How does a small protein hold a surface that is greasy in one place and charged right next door? This site, on an anti-sigma factor antagonist from Coriobacteriaceae, set helical leucines and a valine beside an arginine, with neighboring loops offering a tyrosine and several carboxylates.

The target sequence: MDLGITKNPSPEAYTISITGEIDISNADALRSAIDLALEQPTEKVVLDFSQVSYIDSTGIGVLVGAAHHAADRERGFAVINAQPGVMRVAQLLGVAEEIGITAA

The starting minibinder, 74 residues long: SEERREAIALETKIFAYNLAPDEETAEELVRAYLEVRDGRLSREAFLEWFREKVGNPDPERQPERLERSLKRFQ

All structures and binding effects here were computed, and none was measured. Each variant was built on the working design, meaning the best one so far.

## Variant 1: R65T/R68E

On the binder's fourth helix, Arg65 lay against target Tyr54 and paired with target Glu21, while Arg68 paired with target Asp23. The R65T/R68E variant was predicted to be a far worse binder than the starting design. It could not be placed reliably on the target. Removing two positive charges and adding a negative one probably suited this acidic patch poorly.

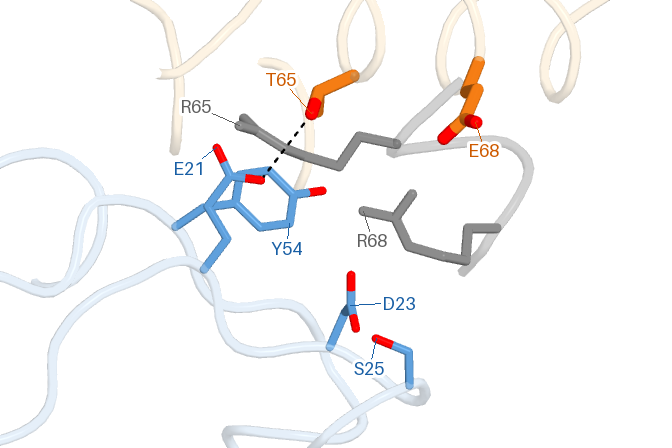
R65T/R68E, with old side chains gray, new ones orange, and target Glu21, Asp23, Ser25 and Tyr54 blue. Here and below, any dashes link polar atoms that lie close in one sampled model; a bond that most other predictions lack is treated as absent in the text.

## Variant 2: E23P/V30A

Neither Glu23 nor Val30, in the binder's second helix, touched the target steadily. For this binder, E23P/V30A helped predicted binding, and it became the working design. Pro23 grazed target Arg88, and binder Arg68 gained a salt bridge to target Glu21, though binder Leu10 and Leu19 lost contacts. A subtle change in the binder's shape may have been responsible, but neither swap was tested alone.

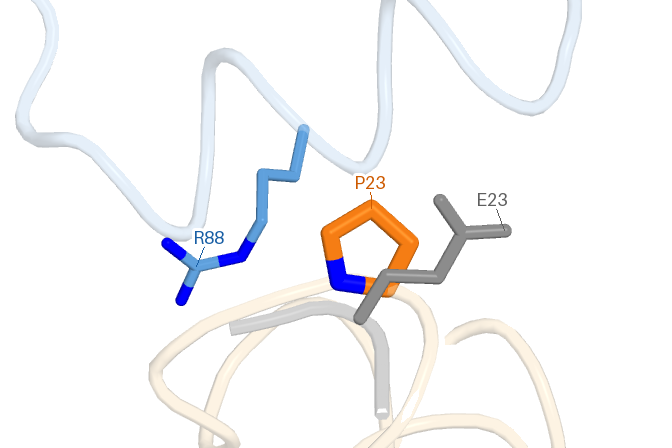
E23P beside target Arg88.

## Variant 3: Y17Q

Tyr17, in the binder's first helix, rested on target Arg88 and Leu92 and made a backbone hydrogen bond to that arginine. Under Y17Q, modelled affinity fell steeply. No dependable bound structure emerged, which suggested that a flexible, polar amide could not replace the broad ring.

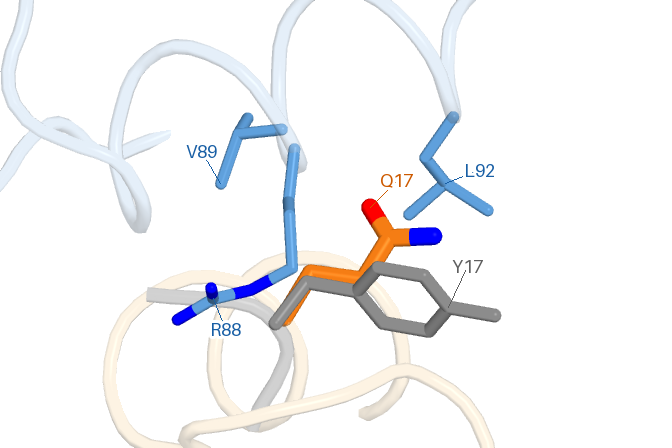
Y17Q laid onto the earlier pose, with target Arg88, Val89 and Leu92.

## Variant 4: N18A/R72E

Binder Asn18 sat against target Tyr54 and Val89 and hydrogen-bonded to the backbone of Ile55. Binder Arg72 touched target Ile24 and hydrogen-bonded to Ser57 and Thr58. The N18A/R72E variant was computed to bind far worse than the working design, and its position became uncertain. The lost backbone bond, a new carboxylate near an acidic surface, or both could have been to blame.

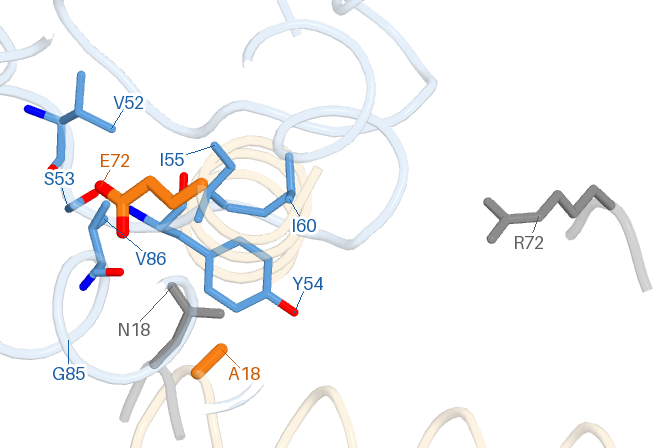
N18A/R72E laid onto the earlier pose, with target residues including Tyr54, Ile55 and Val86.

## Variant 5: F15I

Phe15, on the binder's first helix, leaned on target Tyr54. F15I hindered predicted binding. Isoleucine still reached the tyrosine, but binder Glu11 lost its bond to the backbone of target Ser57, and binder Arg72 left target Ile24. Trading a flat ring for a branched chain may have shifted how the binder sat.

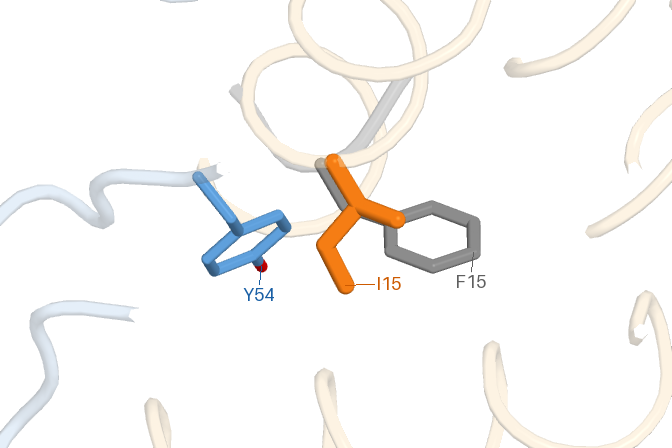
F15I beside target Tyr54.

## Variant 6: P21L

Pro21, in the loop after the binder's first helix, only brushed target Arg88. With P21L, computed affinity moved downward. Leu21 made a backbone hydrogen bond to that arginine, but binder Tyr17 lost its own, and binder Lys13 and Asn18 parted from target Leu92 and Val89, respectively. Proline's stiffness had perhaps kept the helix end in register.

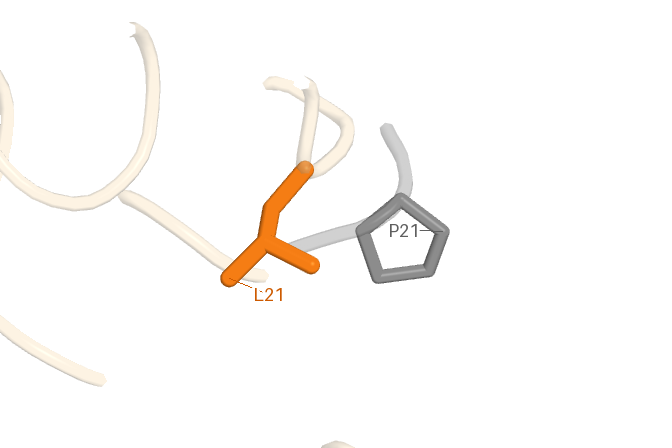
P21L, with the old binder laid onto the new pose and no target residue close enough to draw.

## Variant 7: E11T/N18S

Binder Glu11 hydrogen-bonded to the side chain and backbone of target Ser57, despite the like charge of Asp56 nearby. Binder Asn18 held the backbone of target Ile55. E11T/N18S gave a much poorer predicted binder than the working design, with no trustworthy placement. The shorter side chains plausibly fell short of their partners, though their effects could not be separated here.

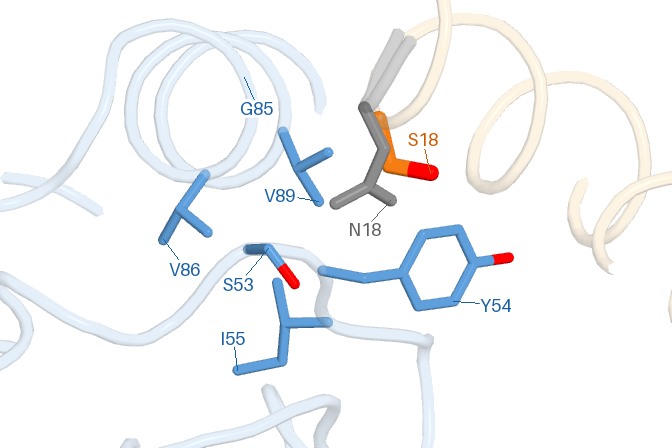
N18S laid onto the earlier pose, with target residues including Tyr54, Ile55 and Val89.

## Variant 8: R72Q

Near the end of the binder's fourth helix, Arg72 contacted target Ile24, Ser57 and Thr58. R72Q aided modelled binding and was carried forward. Glutamine kept the Ile24 contact without either hydrogen bond, and binder Arg68 lost its bridge to target Glu21. Those losses did not explain the gain.

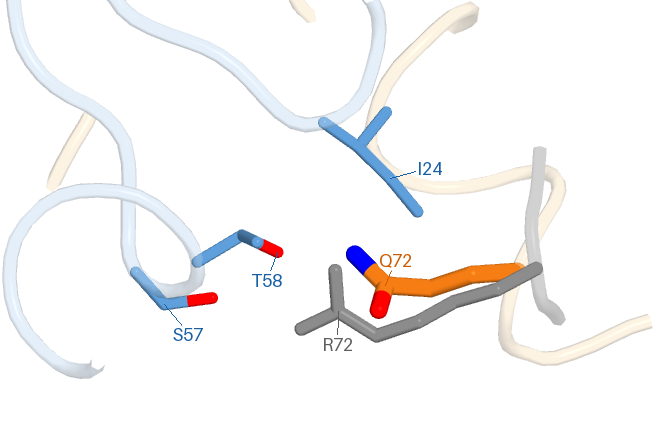
R72Q with target Ile24, Ser57 and Thr58.

## Variant 9: F15R/R65Y

Binder Phe15 and Arg65 both lay against target Tyr54, and Arg65 also paired with target Glu21. Under F15R/R65Y, expected affinity dropped sharply. Arg15 scarcely reached Tyr54, Tyr65 found no steady partner, and hydrogen bonds to target Asp56 and the Ser57 backbone disappeared. Disturbing both neighbors of the tyrosine apparently loosened the wider interface.

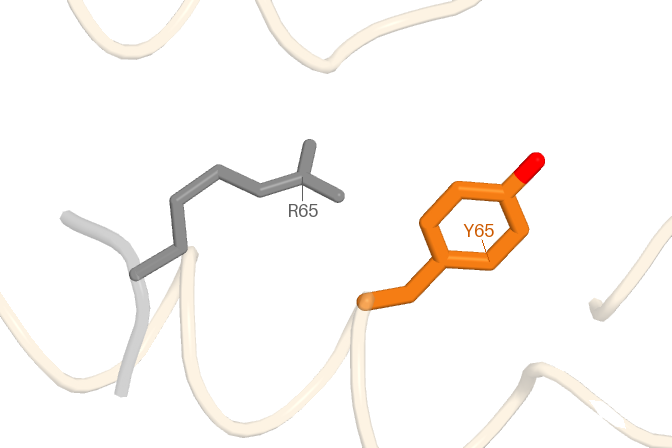
R65Y, with the old binder laid onto the new pose and no target residue near enough to show.

## Variant 10: L10M/P23Y

At this point binder Leu10 touched target Leu93, while binder Pro23 had no steady contact. The L10M/P23Y variant was predicted to bind less well than the working design. Met10 kept its contact, and Tyr23 met target Arg88 and hydrogen-bonded to Gln91, yet binder Asn18 came away from target Val89. New contacts at the edge may have cost some fit at the center.

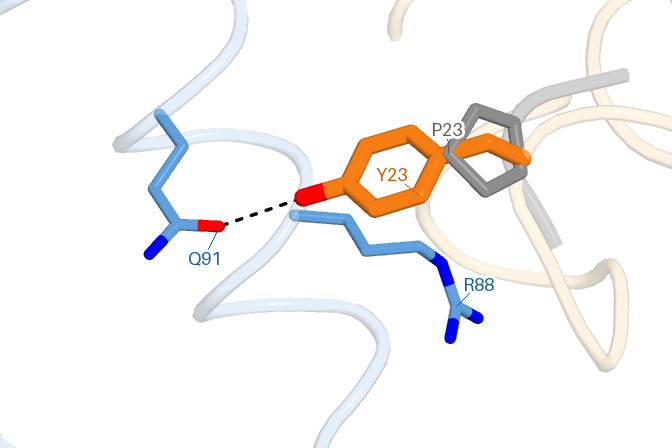
P23Y with target Arg88 and Gln91.

## Variant 11: K13R

Lys13, on the binder's first helix, lay along target Leu92. K13R was roughly neutral for predicted binding, so lysine stayed. Arginine made the same contact, presumably because both residues offer leucine a stretch of hydrocarbon.

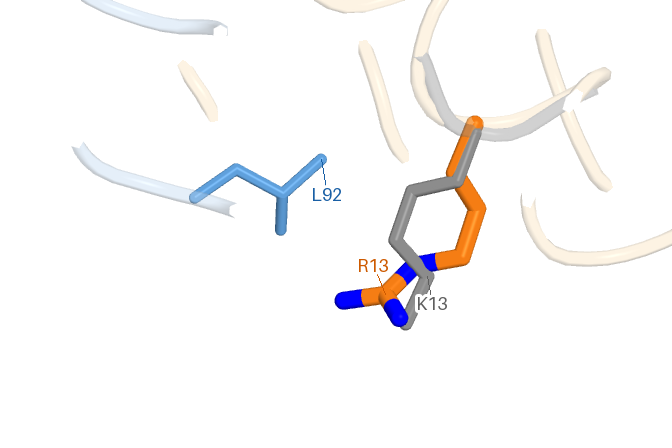
K13R beside target Leu92.

## Variant 12: N18S

Binder Asn18, nestled against target Tyr54 and Val89 and bonded to the Ile55 backbone, was now swapped alone. Under N18S, computed affinity fell a long way. Serine still touched Tyr54 and made a backbone hydrogen bond to target Arg88, but it lost Ile55 and Val89. The position seemed to need the reach and amide of asparagine, in keeping with both earlier variants that replaced it.

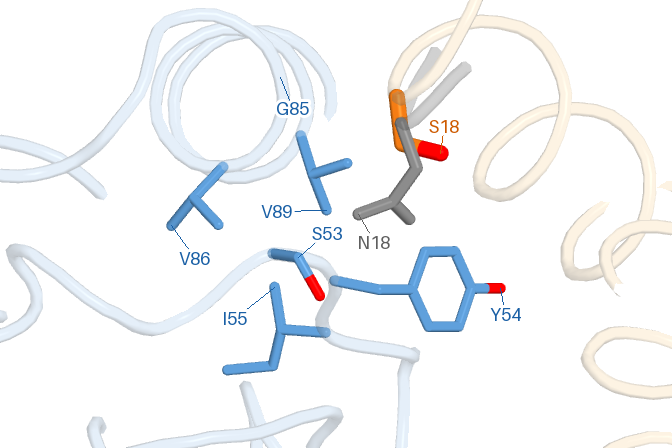
N18S with target residues including Tyr54, Ile55 and Val89.

## Variant 13: Q72S

Binder Gln72 rested against target Ile24. The Q72S variant was modelled as a weaker binder than the working design. Serine hardly reached the isoleucine, and a restored bridge from binder Arg68 to target Glu21 did not compensate. Covering Ile24 likely required a longer side chain.

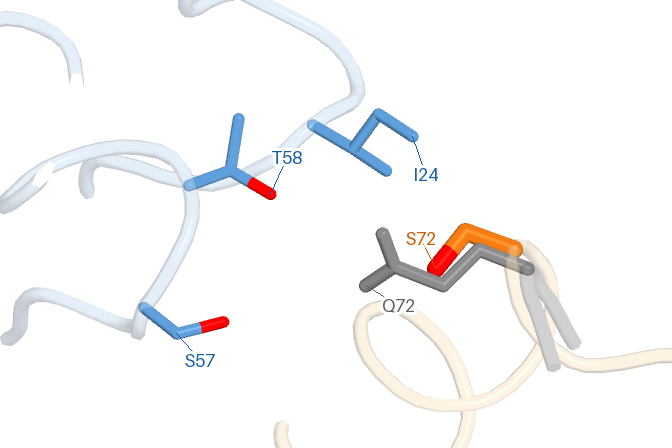
Q72S with target Ile24, Ser57 and Thr58.

## Variant 14: A32L/N56V

Ala32, in the binder's second helix, and Asn56, in one of its loops, had no steady contact with the target. A32L/N56V improved predicted binding and joined the working design. Neither new residue engaged the target, but binder Asn18 gained a backbone hydrogen bond to target Arg88, and binder Arg68 again bridged to target Glu21. One or both hydrophobic swaps may have steadied the binder's own fold.

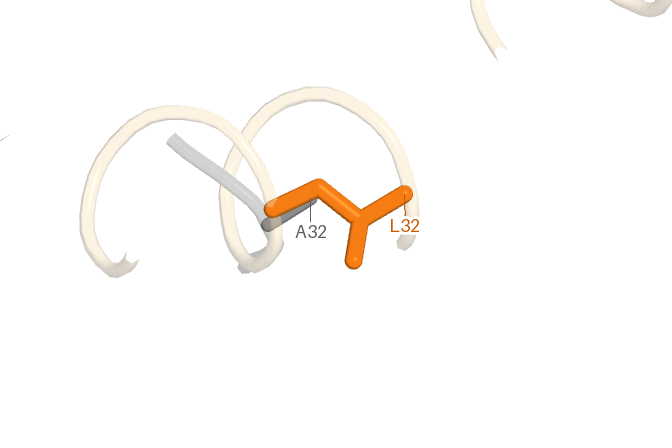
A32L, with no target residue close enough to draw.

## Variant 15: E11K/S69Q

Binder Glu11 bonded to target Ser57 close to Asp56, and binder Ser69 hydrogen-bonded to that aspartate. Under E11K/S69Q, modelled affinity plunged. Lys11 found no lasting partner, Gln69 merely skimmed target Tyr54, and the contacts of binder Phe15 with Tyr54 and binder Arg68 with target Asp23 were among those lost. The original hydrogen bonds were probably worth more than any relief of charge repulsion.

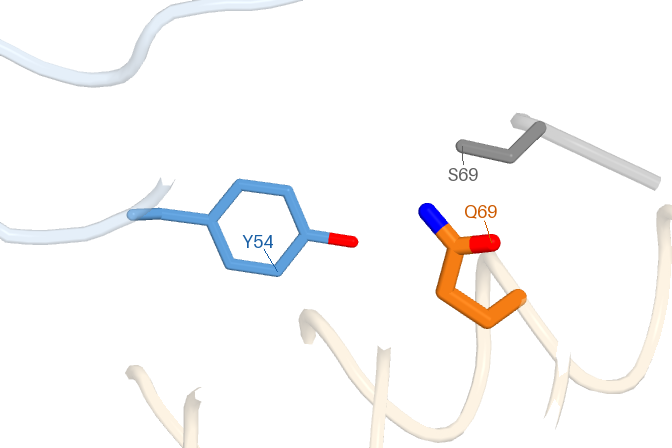
S69Q near target Tyr54, with the old binder laid onto the new pose.

## Variant 16: Y17H

Binder Tyr17 spanned target Arg88 and Leu92. The Y17H variant was a worse predicted binder than the working design. Histidine held on to Arg88 but missed Leu92, as did binder Lys13, and binder Asn18 lost target Val89 and Arg88. Despite gains elsewhere, the smaller, more polar ring seemed to cover this patch too poorly.

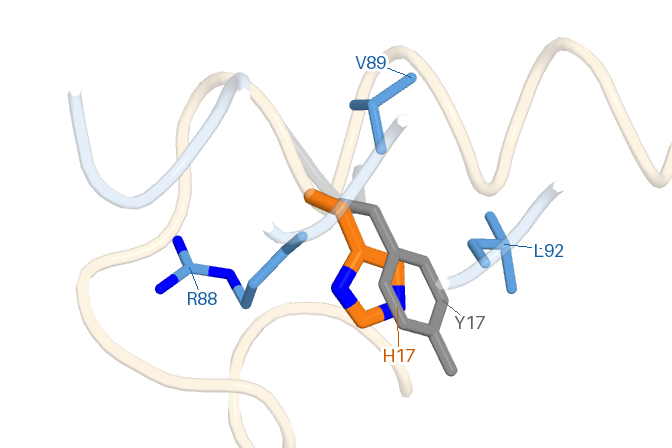
Y17H with target Arg88, Val89 and Leu92.

## Variant 17: Y17L

The same binder tyrosine, lying across target Arg88 and Leu92, was next exchanged for leucine. Y17L hampered computed binding. Leucine preserved both contacts, yet binder Asn18 again lost target Val89 and Arg88. Taken with glutamine and histidine, this suggested that tyrosine's size and shape also helped seat its neighbor.

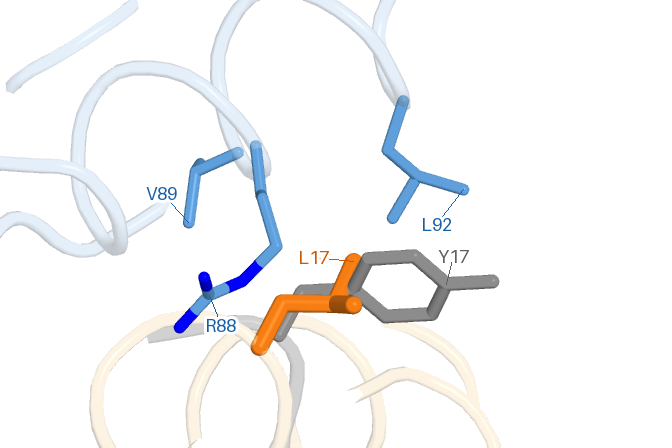
Y17L with target Arg88, Val89 and Leu92.

## Variant 18: E11Q/I14S

On the binder's first helix, Glu11 bonded to target Ser57, and Ile14 fitted among target Asp56, Ser57, Val89 and Leu93. Under E11Q/I14S, predicted affinity moved far downward, and no reliable complex was found. A small polar serine would likely leave the hydrophobic patch uncovered, although losing glutamate's charge may also have mattered.

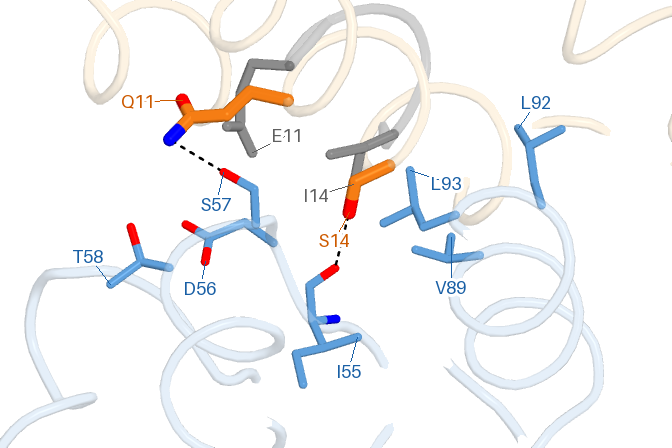
E11Q/I14S with target residues including Asp56, Ser57, Val89 and Leu93.

## What the target asked of a binder

The best design carried E23P/V30A/A32L/N56V/R72Q. It was predicted to bind far better than the start, through a confidently modelled interface.

Its sequence: SEERREAIALETKIFAYNLAPDPETAEELARLYLEVRDGRLSREAFLEWFREKVGVPDPERQPERLERSLKQFQ

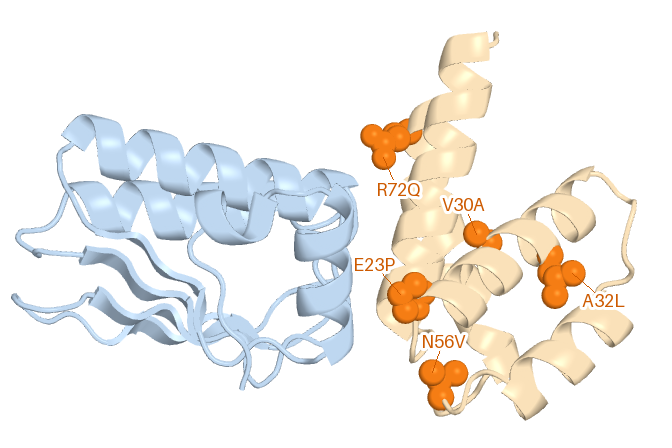
The final complex, with the target pale blue, the binder pale orange, and side chains that differ from the start as orange spheres.

The predictions favored keeping the binding face of the first helix intact. The clearest cases were binder Asn18, whose amide reached the backbone of target Ile55, and the large aromatic rings of binder Tyr17 and Phe15, the former over target Arg88 and Leu92 and the latter against Tyr54. Binder position 13 accepted lysine or arginine. Paired swaps also pointed, less directly, to a hydrophobic Ile14 facing target Val89 and Leu93, and to Glu11 as a partner for target Ser57.

On the binder's fourth helix, the predictions favored positive Arg65 and Arg68 opposite target Glu21 and Asp23, and a small hydrogen-bonding Ser69 at target Asp56, again on the evidence of paired swaps. At position 72 they preferred glutamine, neutral but long enough to reach target Ile24. The other predicted gains came from swaps away from the main contacts. What the models disfavored was shortening the central side chains, reversing interface charges, or adding contacts at the rim while loosening the fit around binder Asn18.